Target, a bacterial peptidase A2 domain-containing protein: MIFQGRYENEGGIFRPYIGVDVLSPANEWVIVDFLIDPRADETFLDFSFIKKFNVNTKGIDVRDDVGGVGGSGVPYFQIDSALKLISPRGTKVFSGKINVFLEPHSSEVPLLGRDVLDNFVVIFDRKQNSILLLDEEEQYKIGF

Starting nanobody binder, numbered sequentially along its chain: EVQLVESGGGLVQAGGSLRLSCVASGITDSDDIRAWYRQPPGNERDWVATINDGRPKYADSVKGRFTVSRDNAKNTLYLQMNSLEPEDTATYYCWDLEAAIWGQGTLVTVSS

Predicted starting complex, target first:
Amino acid sequence: MIFQGRYENEGGIFRPYIGVDVLSPANEWVIVDFLIDPRADETFLDFSFIKKFNVNTKGIDVRDDVGGVGGSGVPYFQIDSALKLISPRGTKVFSGKINVFLEPHSSEVPLLGRDVLDNFVVIFDRKQNSILLLDEEEQYKIGF
Amino acid sequence: EVQLVESGGGLVQAGGSLRLSCVASGITDSDDIRAWYRQPPGNERDWVATINDGRPKYADSVKGRFTVSRDNAKNTLYLQMNSLEPEDTATYYCWDLEAAIWGQGTLVTVSS
């Protein structure tokens, strides 16, 4: 399967995004636009997800040990959820713990990190305004 | 109307101590997550400490020197700051997760 993202123009800077369904606490699939970020070790939902989807924060374990994202000491927590990537030919689901930022002032957007990206060949094609995530079923050849 | 008011900031010598307070009004949920953030001059707002259900967490830069606590009877969040360093100079902000609001901030200046 091939999953497709797009570039968005943000103040003259083009950034790669992909729409991914996230399983909400109400057991509903909700689409979230993730920044495709190979520098991020792990995938993160942004702070706005908490209020927008009534995430239960009582008794959560606040963590601060994320490397490479917002620096040392960025507060976050984990929820049990799932990510669903959608293509015309089907879907791919990643279930488990998903990180959520607790930094309310940050300009951070949801980040799709290497925990997900390393399952794909990722092609960044700014000329076609496209990002392609090729799963293990896809064969590719580089021509010059 | 929900409000957070920070107090206790001021000028302090390096190695000194200071206690910040954040009084909340209009917030009734004692289980809500509260946090301290700080904004050094000319920099972005940084996380300092969070308290959730009596369980504190700290940024590495303040761990062992700062203590966050909450008095639910007074609806007040505290930050005890010990062994202050010049790099602790910042405006300190209180944050409440459920209300999604900031206080106005209190300035702490640590002189060498």
């Amino acid at each position: 399967m091939i999953f497709q993202g797009r570039y968005e123009n943000e103040g003259g800077i083009f950034r790669p995004y992909i729409g991914v369904d996230v399983l909400s606490p109400a057991n509903e699939w909700v689409i979230v636009d993730f920044l495709i970020d190979p520098r991020a070790d792990e995938t993160f939902l942004d702070f706005s997800f908490i209020k927008k989807f009534n995430v239960n924060t009582k008794g959560i374990d606040v963590r601060d040990d994320v490397g490479g994202v917002g620096g040392s000491g960025v507060p976050y927590f984990q929820i049990d959820s799932a990510l669903k990537l959608i293509s015309p030919r089907g879907t791919k689901v990643f279930s488990g713990k998903i990180n959520v930022f607790l930094e309310p002032h940050s300009s951070e957007v949801p980040l799709l990190g290497r925990d997900v990206l390393d399952n794909f060949v990722v092609i960044f094609d700014r000329k076609q305004n496209s990002i392609l995530l090729l799963d293990e079923e896809e064969q590719y050849k580089i021509g010059f | 109307e929900v409000q957070l008011v920070e107090s206790g900031g001021g000028l302090v010598q390096a190695g000194g101590s200071l206690r910040l307070s954040c009084v909340a009004s209009g917030i009734t949920d004692s289980d809500d997550i509260r946090a301290w953030y700080r904004q050094p001059p000319g920099n972005e707002r940084d996380w300092v400490a969070t308290i959730n259900d009596g369980r504190p967490k700290y940024a590495d830069s303040v761990k062992g020197r700062f203590t966050v606590s909450r008095d639910n009877a007074k609806n007040t969040l505290y930050l005890q700051m010990n062994s202050l360093e010049p790099e602790d100079t910042a405006t300190y902000y209180c944050w409440d997760l459920e209300a999604a609001i900031w206080g106005q901030g209190t300035l702490v200046t640590v002189s060498s």

All structures and binding effects described here come from prediction, not from measurement.

## Design 1

What does D29H+T50V+W95Y, with one replacement in each of the binder's three CDR loops, do for the starting nanobody?

Result: the set is predicted to make no appreciable difference. Neither the starting sequence nor this variant can be placed on the target with confidence, so there are no contacts to compare. The starting design remains the incumbent, the best so far.

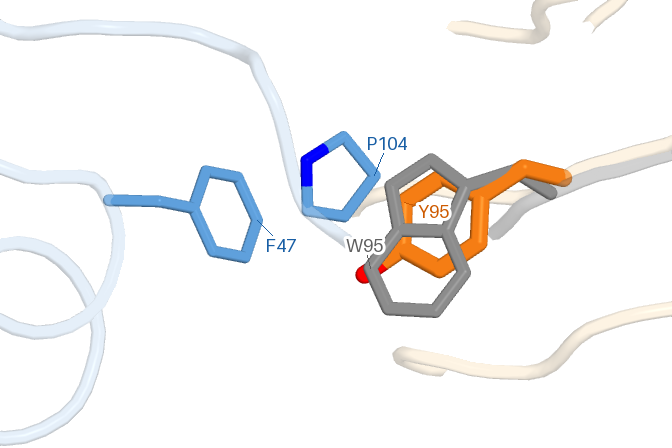
Close-up of W95Y with target F47 and P104, showing the old side chain in gray, the new one in orange and target residues in blue. The close-ups each come from a single predicted structure, whose polar contacts are dashed; the discussion ignores those that don't recur across predictions.

## Design 2

How does the binder fare with T50I+R55K, both in CDR2?

Result: it ranks better. A credible complex now appears, with binder I50 resting against target loop residues V62 and P75, while binder K55 finds no lasting partner. Isoleucine offers a larger, wholly nonpolar surface in place of threonine's hydroxyl, which plausibly suits valine and proline. That makes T50I the likelier contributor, although neither replacement is tested alone. Both carry forward in the new incumbent.

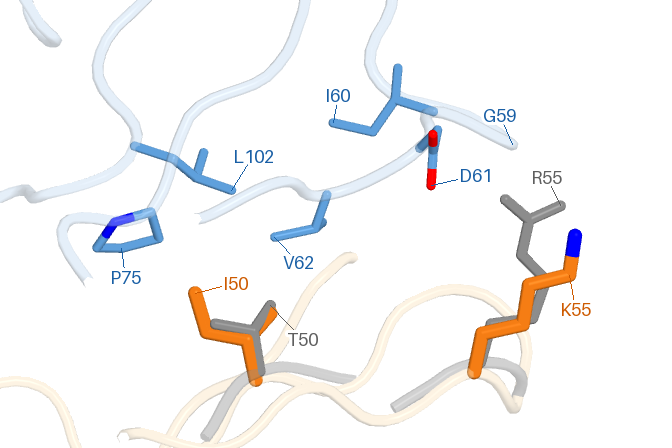
Close-up of T50I+R55K with target I60, V62 and P75 among the residues drawn.

## Design 3

Is the incumbent helped or harmed by I33K+I50Y+A100K, spread across CDR1, CDR2 and CDR3?

Result: the predicted loss is large. In the incumbent, binder I33 touches target I60, binder I50 meets target V62 and P75, and binder A100 lies against target K51. The variant has no reliable placement. One lysine brings charge to a nonpolar contact, the other approaches a like charge, and tyrosine may be too bulky at 50. Any of these could be responsible, and none is kept.

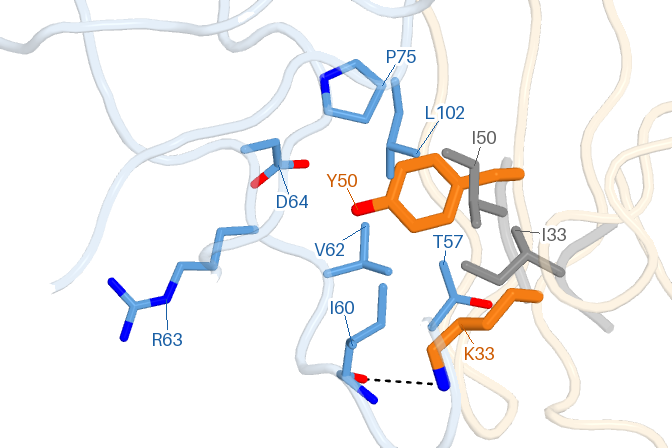
Close-up of I50Y and I33K with target I60, V62, P75 and nearby residues.

## Design 4

What follows from I33N+K57L+L97Y, again one replacement per CDR?

Result: this design ranks far worse. Beforehand, binder I33 contacts target I60, and binder K57 lies along target V62 while forming a salt bridge with D64. Binder L97 sits among target F47, I50, T57 and L102. Afterwards, the arrangement of the complex is uncertain. Leucine cannot form the salt bridge, and asparagine and tyrosine bring polar groups to largely greasy sites, so there are several possible causes. The incumbent stays.

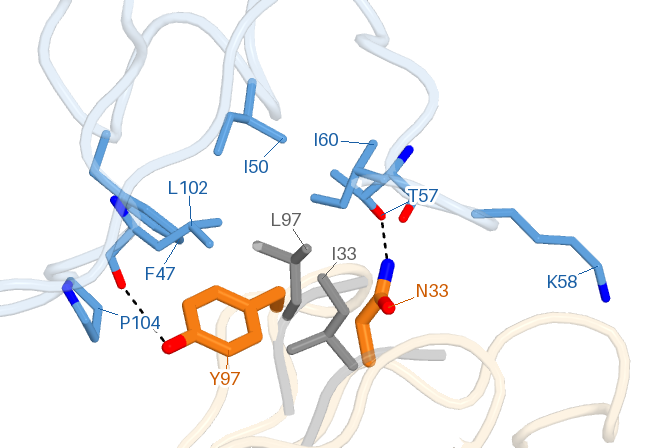
Close-up of L97Y and I33N with target F47, I50, T57, I60 and L102 among the residues drawn.

## Design 5

What happens with L97F alone, in CDR3?

Result: the replacement is predicted to be harmless, but brings no clear gain. Like leucine, phenylalanine reaches target F47 and L102, though it gives up target I50 and T57. A broad ring against the retained partners may make up for those lost, suggesting that either hydrophobic shape can serve here. The incumbent keeps L97.

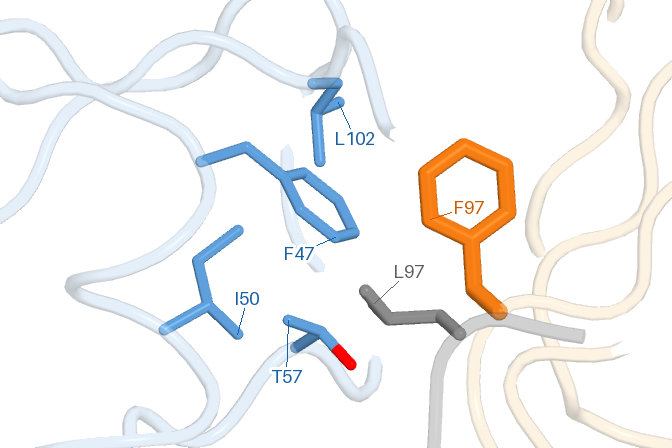
Close-up of L97F with target F47, I50, T57 and L102.

## Design 6

Where does I33F+L97F+E98H, which changes CDR1 and CDR3 together, leave the binder?

Result: it brings a large predicted gain. Binder residue 33 trades its contact with target I60 for T57, F77 and L102, and binder F97 again meets target F47 and L102. Where binder E98 has no consistent partner, H98 leans on target T57 and hydrogen bonds to it. Elsewhere, binder D53 gains contact with target K58 and G59, including a hydrogen bond to the G59 backbone, while binder W102 leaves target H105.

Since L97F alone changes little, the gain probably comes from the ring at 33 filling a hydrophobic site, from the new hydrogen bond at 98, or from the replacements acting together. All three enter the incumbent.

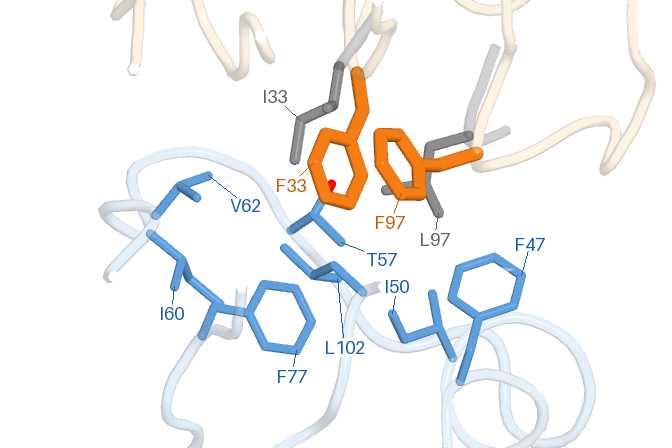
Close-up of L97F and I33F with target F47, T57, I60, F77, L102 and nearby residues.

## Design 7

Does I50V, which shortens a CDR2 side chain by one carbon, matter?

Result: it is predicted to be harmful. Valine still touches target V62 but no longer reaches P75. Binder F33 also loses target F77 and binder D53 loses target K58. Binder W102 regains target H105, and binder D46 moves away from the like charge of target E103, but these shifts apparently do not compensate. The site seems to need isoleucine's extra reach, and I50 is retained.

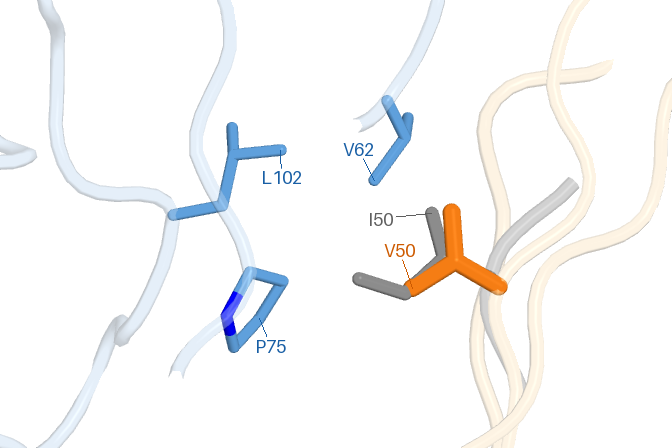
Close-up of I50V with target V62, P75 and L102.

## Design 8

How does F33Y+N52V+A100F, touching all three CDRs, compare with the incumbent?

Result: it ranks far worse. In the incumbent, binder F33 nestles against target T57, F77 and L102, binder N52 hydrogen bonds to the backbone of target T57 and I60, and binder A100 touches target K51. With the replacements, no trustworthy complex emerges. Valine's side chain cannot make those hydrogen bonds, and tyrosine may bury a hydroxyl without a partner. The three effects cannot be separated, and all the replacements are dropped.

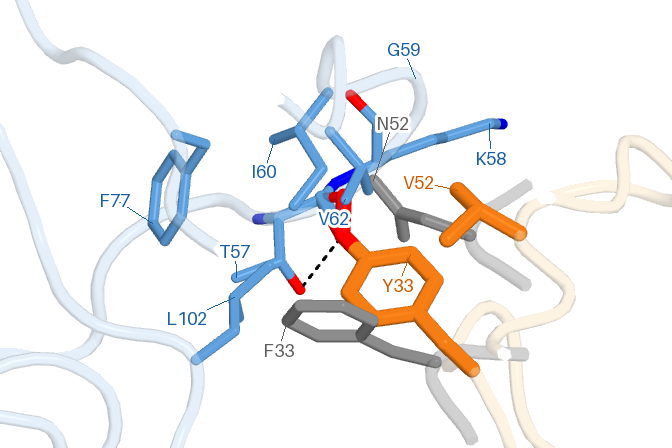
Close-up of F33Y and N52V with target T57, I60, F77, L102 and nearby residues.

## Design 9

What is the effect of A100Y by itself, in CDR3?

Result: the replacement is predicted to be helpful. Alanine touches only target K51, whereas tyrosine spans K51 and F47, both in a helix. Its ring probably covers surface that a methyl group leaves open, which also suggests that bulk at 100 is not in itself the problem in design 8.

Nearby contacts adjust. Binder F33 exchanges target F77 for I60, and binder I50 adds target L102. Binder N52 takes over from D53 in hydrogen bonding to the target G59 backbone, and D53 also leaves target K58. Y100 joins the incumbent.

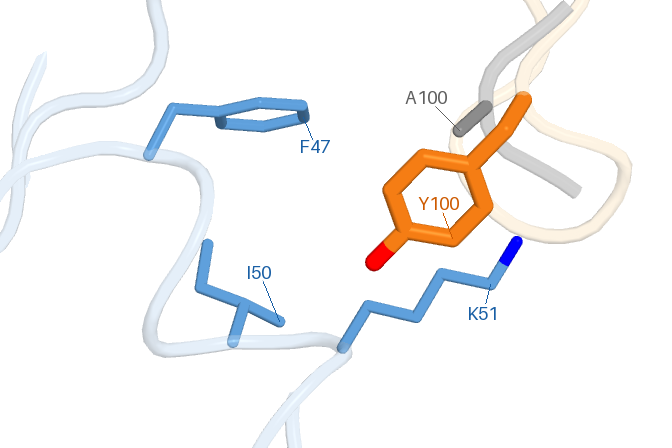
Close-up of A100Y with target F47, I50 and K51.

## Design 10

What comes of the single CDR1 replacement F33D?

Result: a large predicted loss follows. Binder F33 lies against target T57, I60 and L102, but with aspartate the nanobody has no dependable position on the target. A short, charged side chain cannot cover the same nonpolar surface, and it is costly to strip of water. Because the replacement is made alone, it shows that position 33 matters greatly in the predictions. F33 stays.

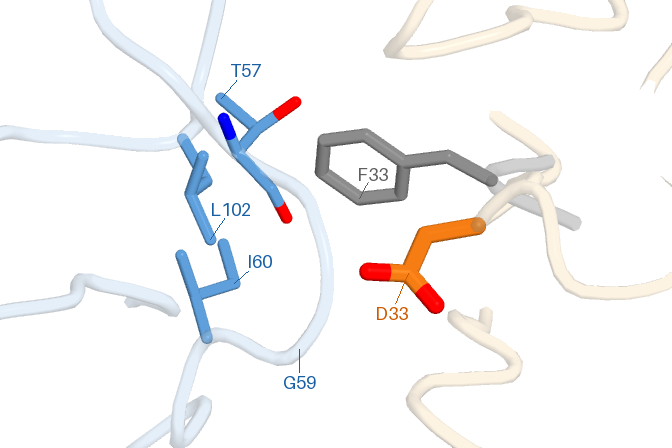
Close-up of F33D with target T57, G59, I60 and L102.

## Design 11

What if F33V+F97L puts aliphatic side chains in place of rings in CDR1 and CDR3?

Result: the pair ranks far worse. Binder V33 keeps target I60 but loses T57 and L102, while binder L97 keeps target F47 and exchanges L102 for T57. Binder I50 loses target L102 too, and binder N52 loses its hydrogen bonds to the backbone of target T57 and G59. A new salt bridge from binder D29 to target K58 and a hydrogen bond from binder Y37 to target E103 do not rescue the design.

Leucine and phenylalanine rank alike at 97 in design 5, so the small valine at 33 is the stronger suspect, although the background differs. The incumbent is unchanged.

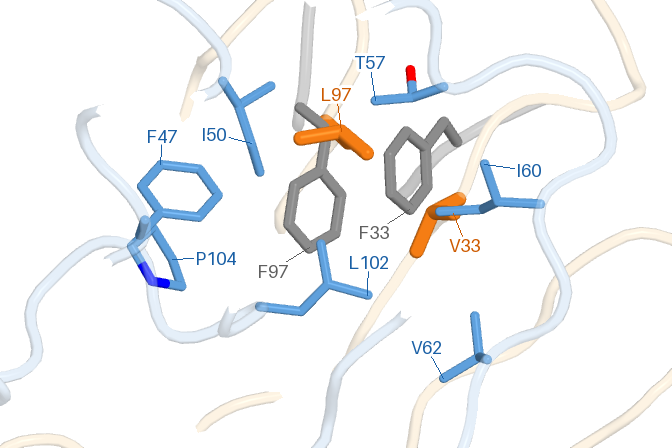
Close-up of F97L and F33V with target F47, T57, I60, L102 and nearby residues.

## Design 12

Does D53S, which removes a negative charge from CDR2, change anything?

Result: the predicted effect is neutral. Binder D53 touches target G59, and serine instead hydrogen bonds to that residue's backbone. The charge appears dispensable, and the new bond may merely replace one with water. The incumbent keeps D53.

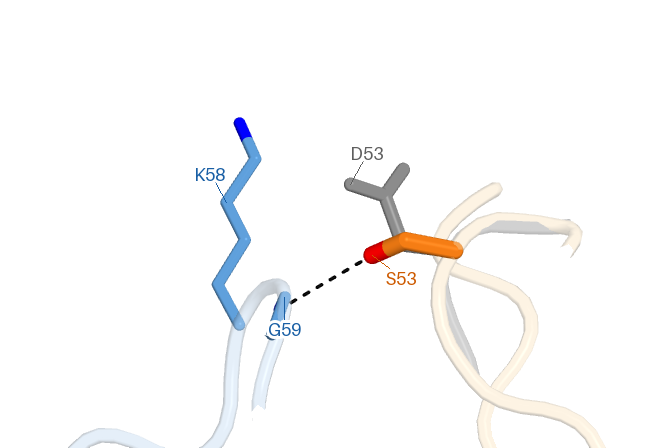
Close-up of D53S with target K58 and G59.

## Design 13

How does the binder respond to I50T in CDR2 and two CDR3 replacements, together I50T+A99N+Y100A?

Result: the combination is predicted to be very harmful. In the incumbent, binder I50 meets target V62, P75 and L102, binder Y100 covers target F47 and K51, and binder A99 has no regular partner. The variant cannot be positioned with any certainty. Designs 7 and 9 suggest that shrinking either 50 or 100 carries a cost, which could explain this outcome, while the role of A99N is unknown. Nothing carries forward.

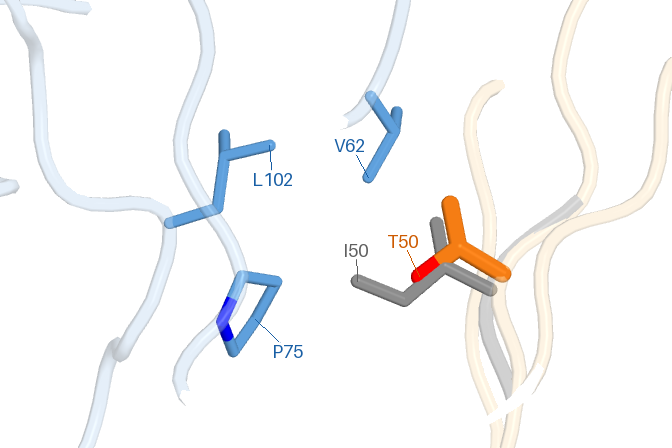
Close-up of I50T with target V62, P75 and L102.

## Design 14

What does F33Q+N52S+W95F do, with one replacement in each CDR?

Result: it ranks worse. Binder Q33 keeps target T57 and adds K58, but loses the hydrophobic I60 and L102. Binder S52 touches target I60 and preserves the hydrogen bond to its backbone, while the bonds to T57 and G59 disappear. Binder F95 retains target F47 but lacks tryptophan's contact with P104.

In the framework, binder Y37, R45 and W102 stop touching target H105, as binder E44 picks up H105 and hydrogen bonds to S106. Poorer hydrophobic coverage at 33 and weaker backbone recognition at 52 are plausible causes, but neither is isolated. The incumbent holds.

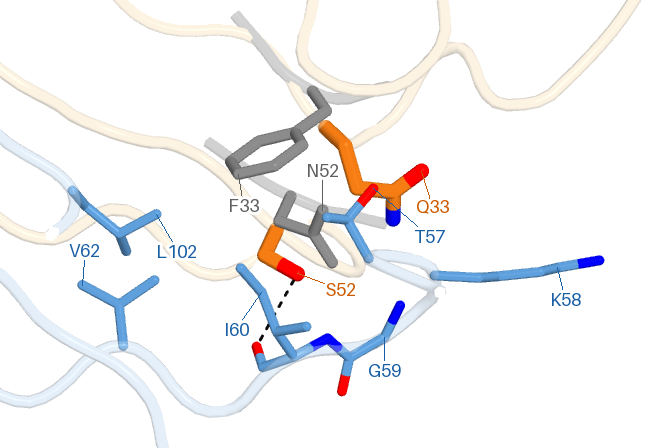
Close-up of N52S and F33Q with target T57, K58, G59, I60 and L102 among the residues drawn.

## Design 15

And what of W95L alone, at the base of CDR3?

Result: there is a predicted gain. Leucine keeps target F47 and gives up P104, and binder Y37 and R45 no longer rest against target H105. Meanwhile, binder F33 leaves target I60 and gains target I50, V62 and F77. The local contacts do not explain the gain, but removing tryptophan's bulk may let F33 settle more fully into its site. Tyrosine and phenylalanine at 95 appear only alongside other replacements, so they cannot test this idea. L95 joins the incumbent.

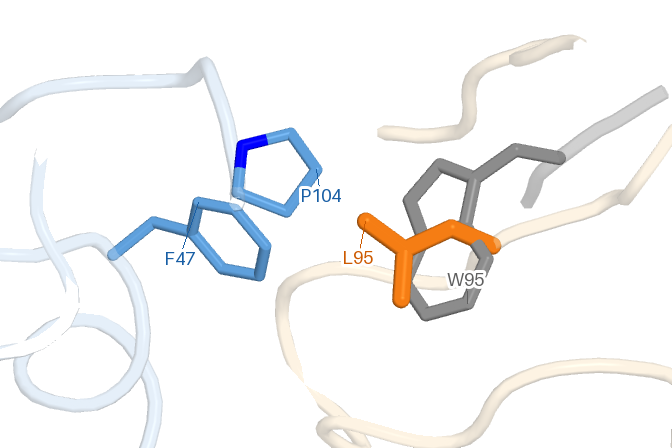
Close-up of W95L with target F47 and P104.

## What the target favors

Design 15 is the best overall. It carries I33F+T50I+R55K+W95L+L97F+E98H+A100Y, ranks far better than the start and has a confidently predicted interface.

Final sequence: EVQLVESGGGLVQAGGSLRLSCVASGITDSDDFRAWYRQPPGNERDWVAIINDGKPKYADSVKGRFTVSRDNAKNTLYLQMNSLEPEDTATYYCLDFHAYIWGQGTLVTVSS

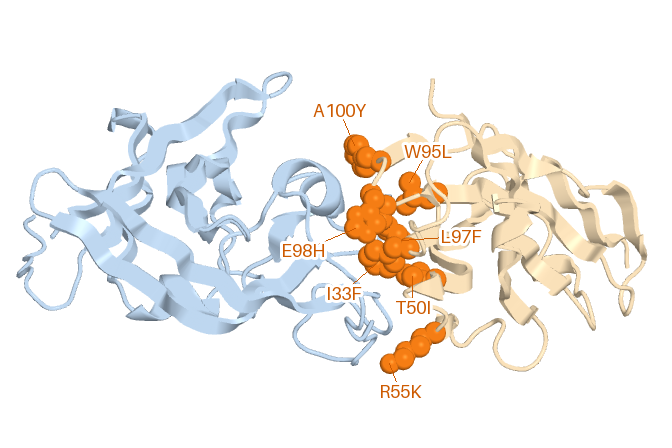
The whole final complex, with the target in pale blue, the binder in pale orange and side chains that differ from the start as orange spheres.

The predictions favor well-fitted hydrophobic side chains at the center of this interface. At binder position 33 they favor phenylalanine, against target I50, T57, V62, F77 and L102. At binder position 50 they favor isoleucine, which spans target V62, P75 and L102. Binder L95, F97 and Y100 gather around target F47, with Y100 extending to S48 and K51. Size matters position by position: tyrosine outranks alanine at 100, leucine outranks tryptophan at 95, and leucine and phenylalanine rank alike where compared alone at 97.

Polar contacts border this core. Binder N52 hydrogen bonds to the backbone of target T57 and I60, binder H98 hydrogen bonds to target T57, and binder K57 forms a salt bridge with target D64. These look worth keeping, though none is tested alone. Binder position 53 accepts either aspartate or serine. Framework residues Y37, E44, R45, W47 and W102 also meet the target, mainly along L102 to H105, and binder D46 and D60 sit near the like charges of target E103 and D64, but no design varies them.

The predictions argue most directly against aspartate at binder position 33 and against shortening the isoleucine at 50. With less certainty, because the replacements come in groups, they also disfavor other polar or small residues at 33, threonine or tyrosine at 50, and giving up the hydrogen bonds at 52 or the salt bridge at 57.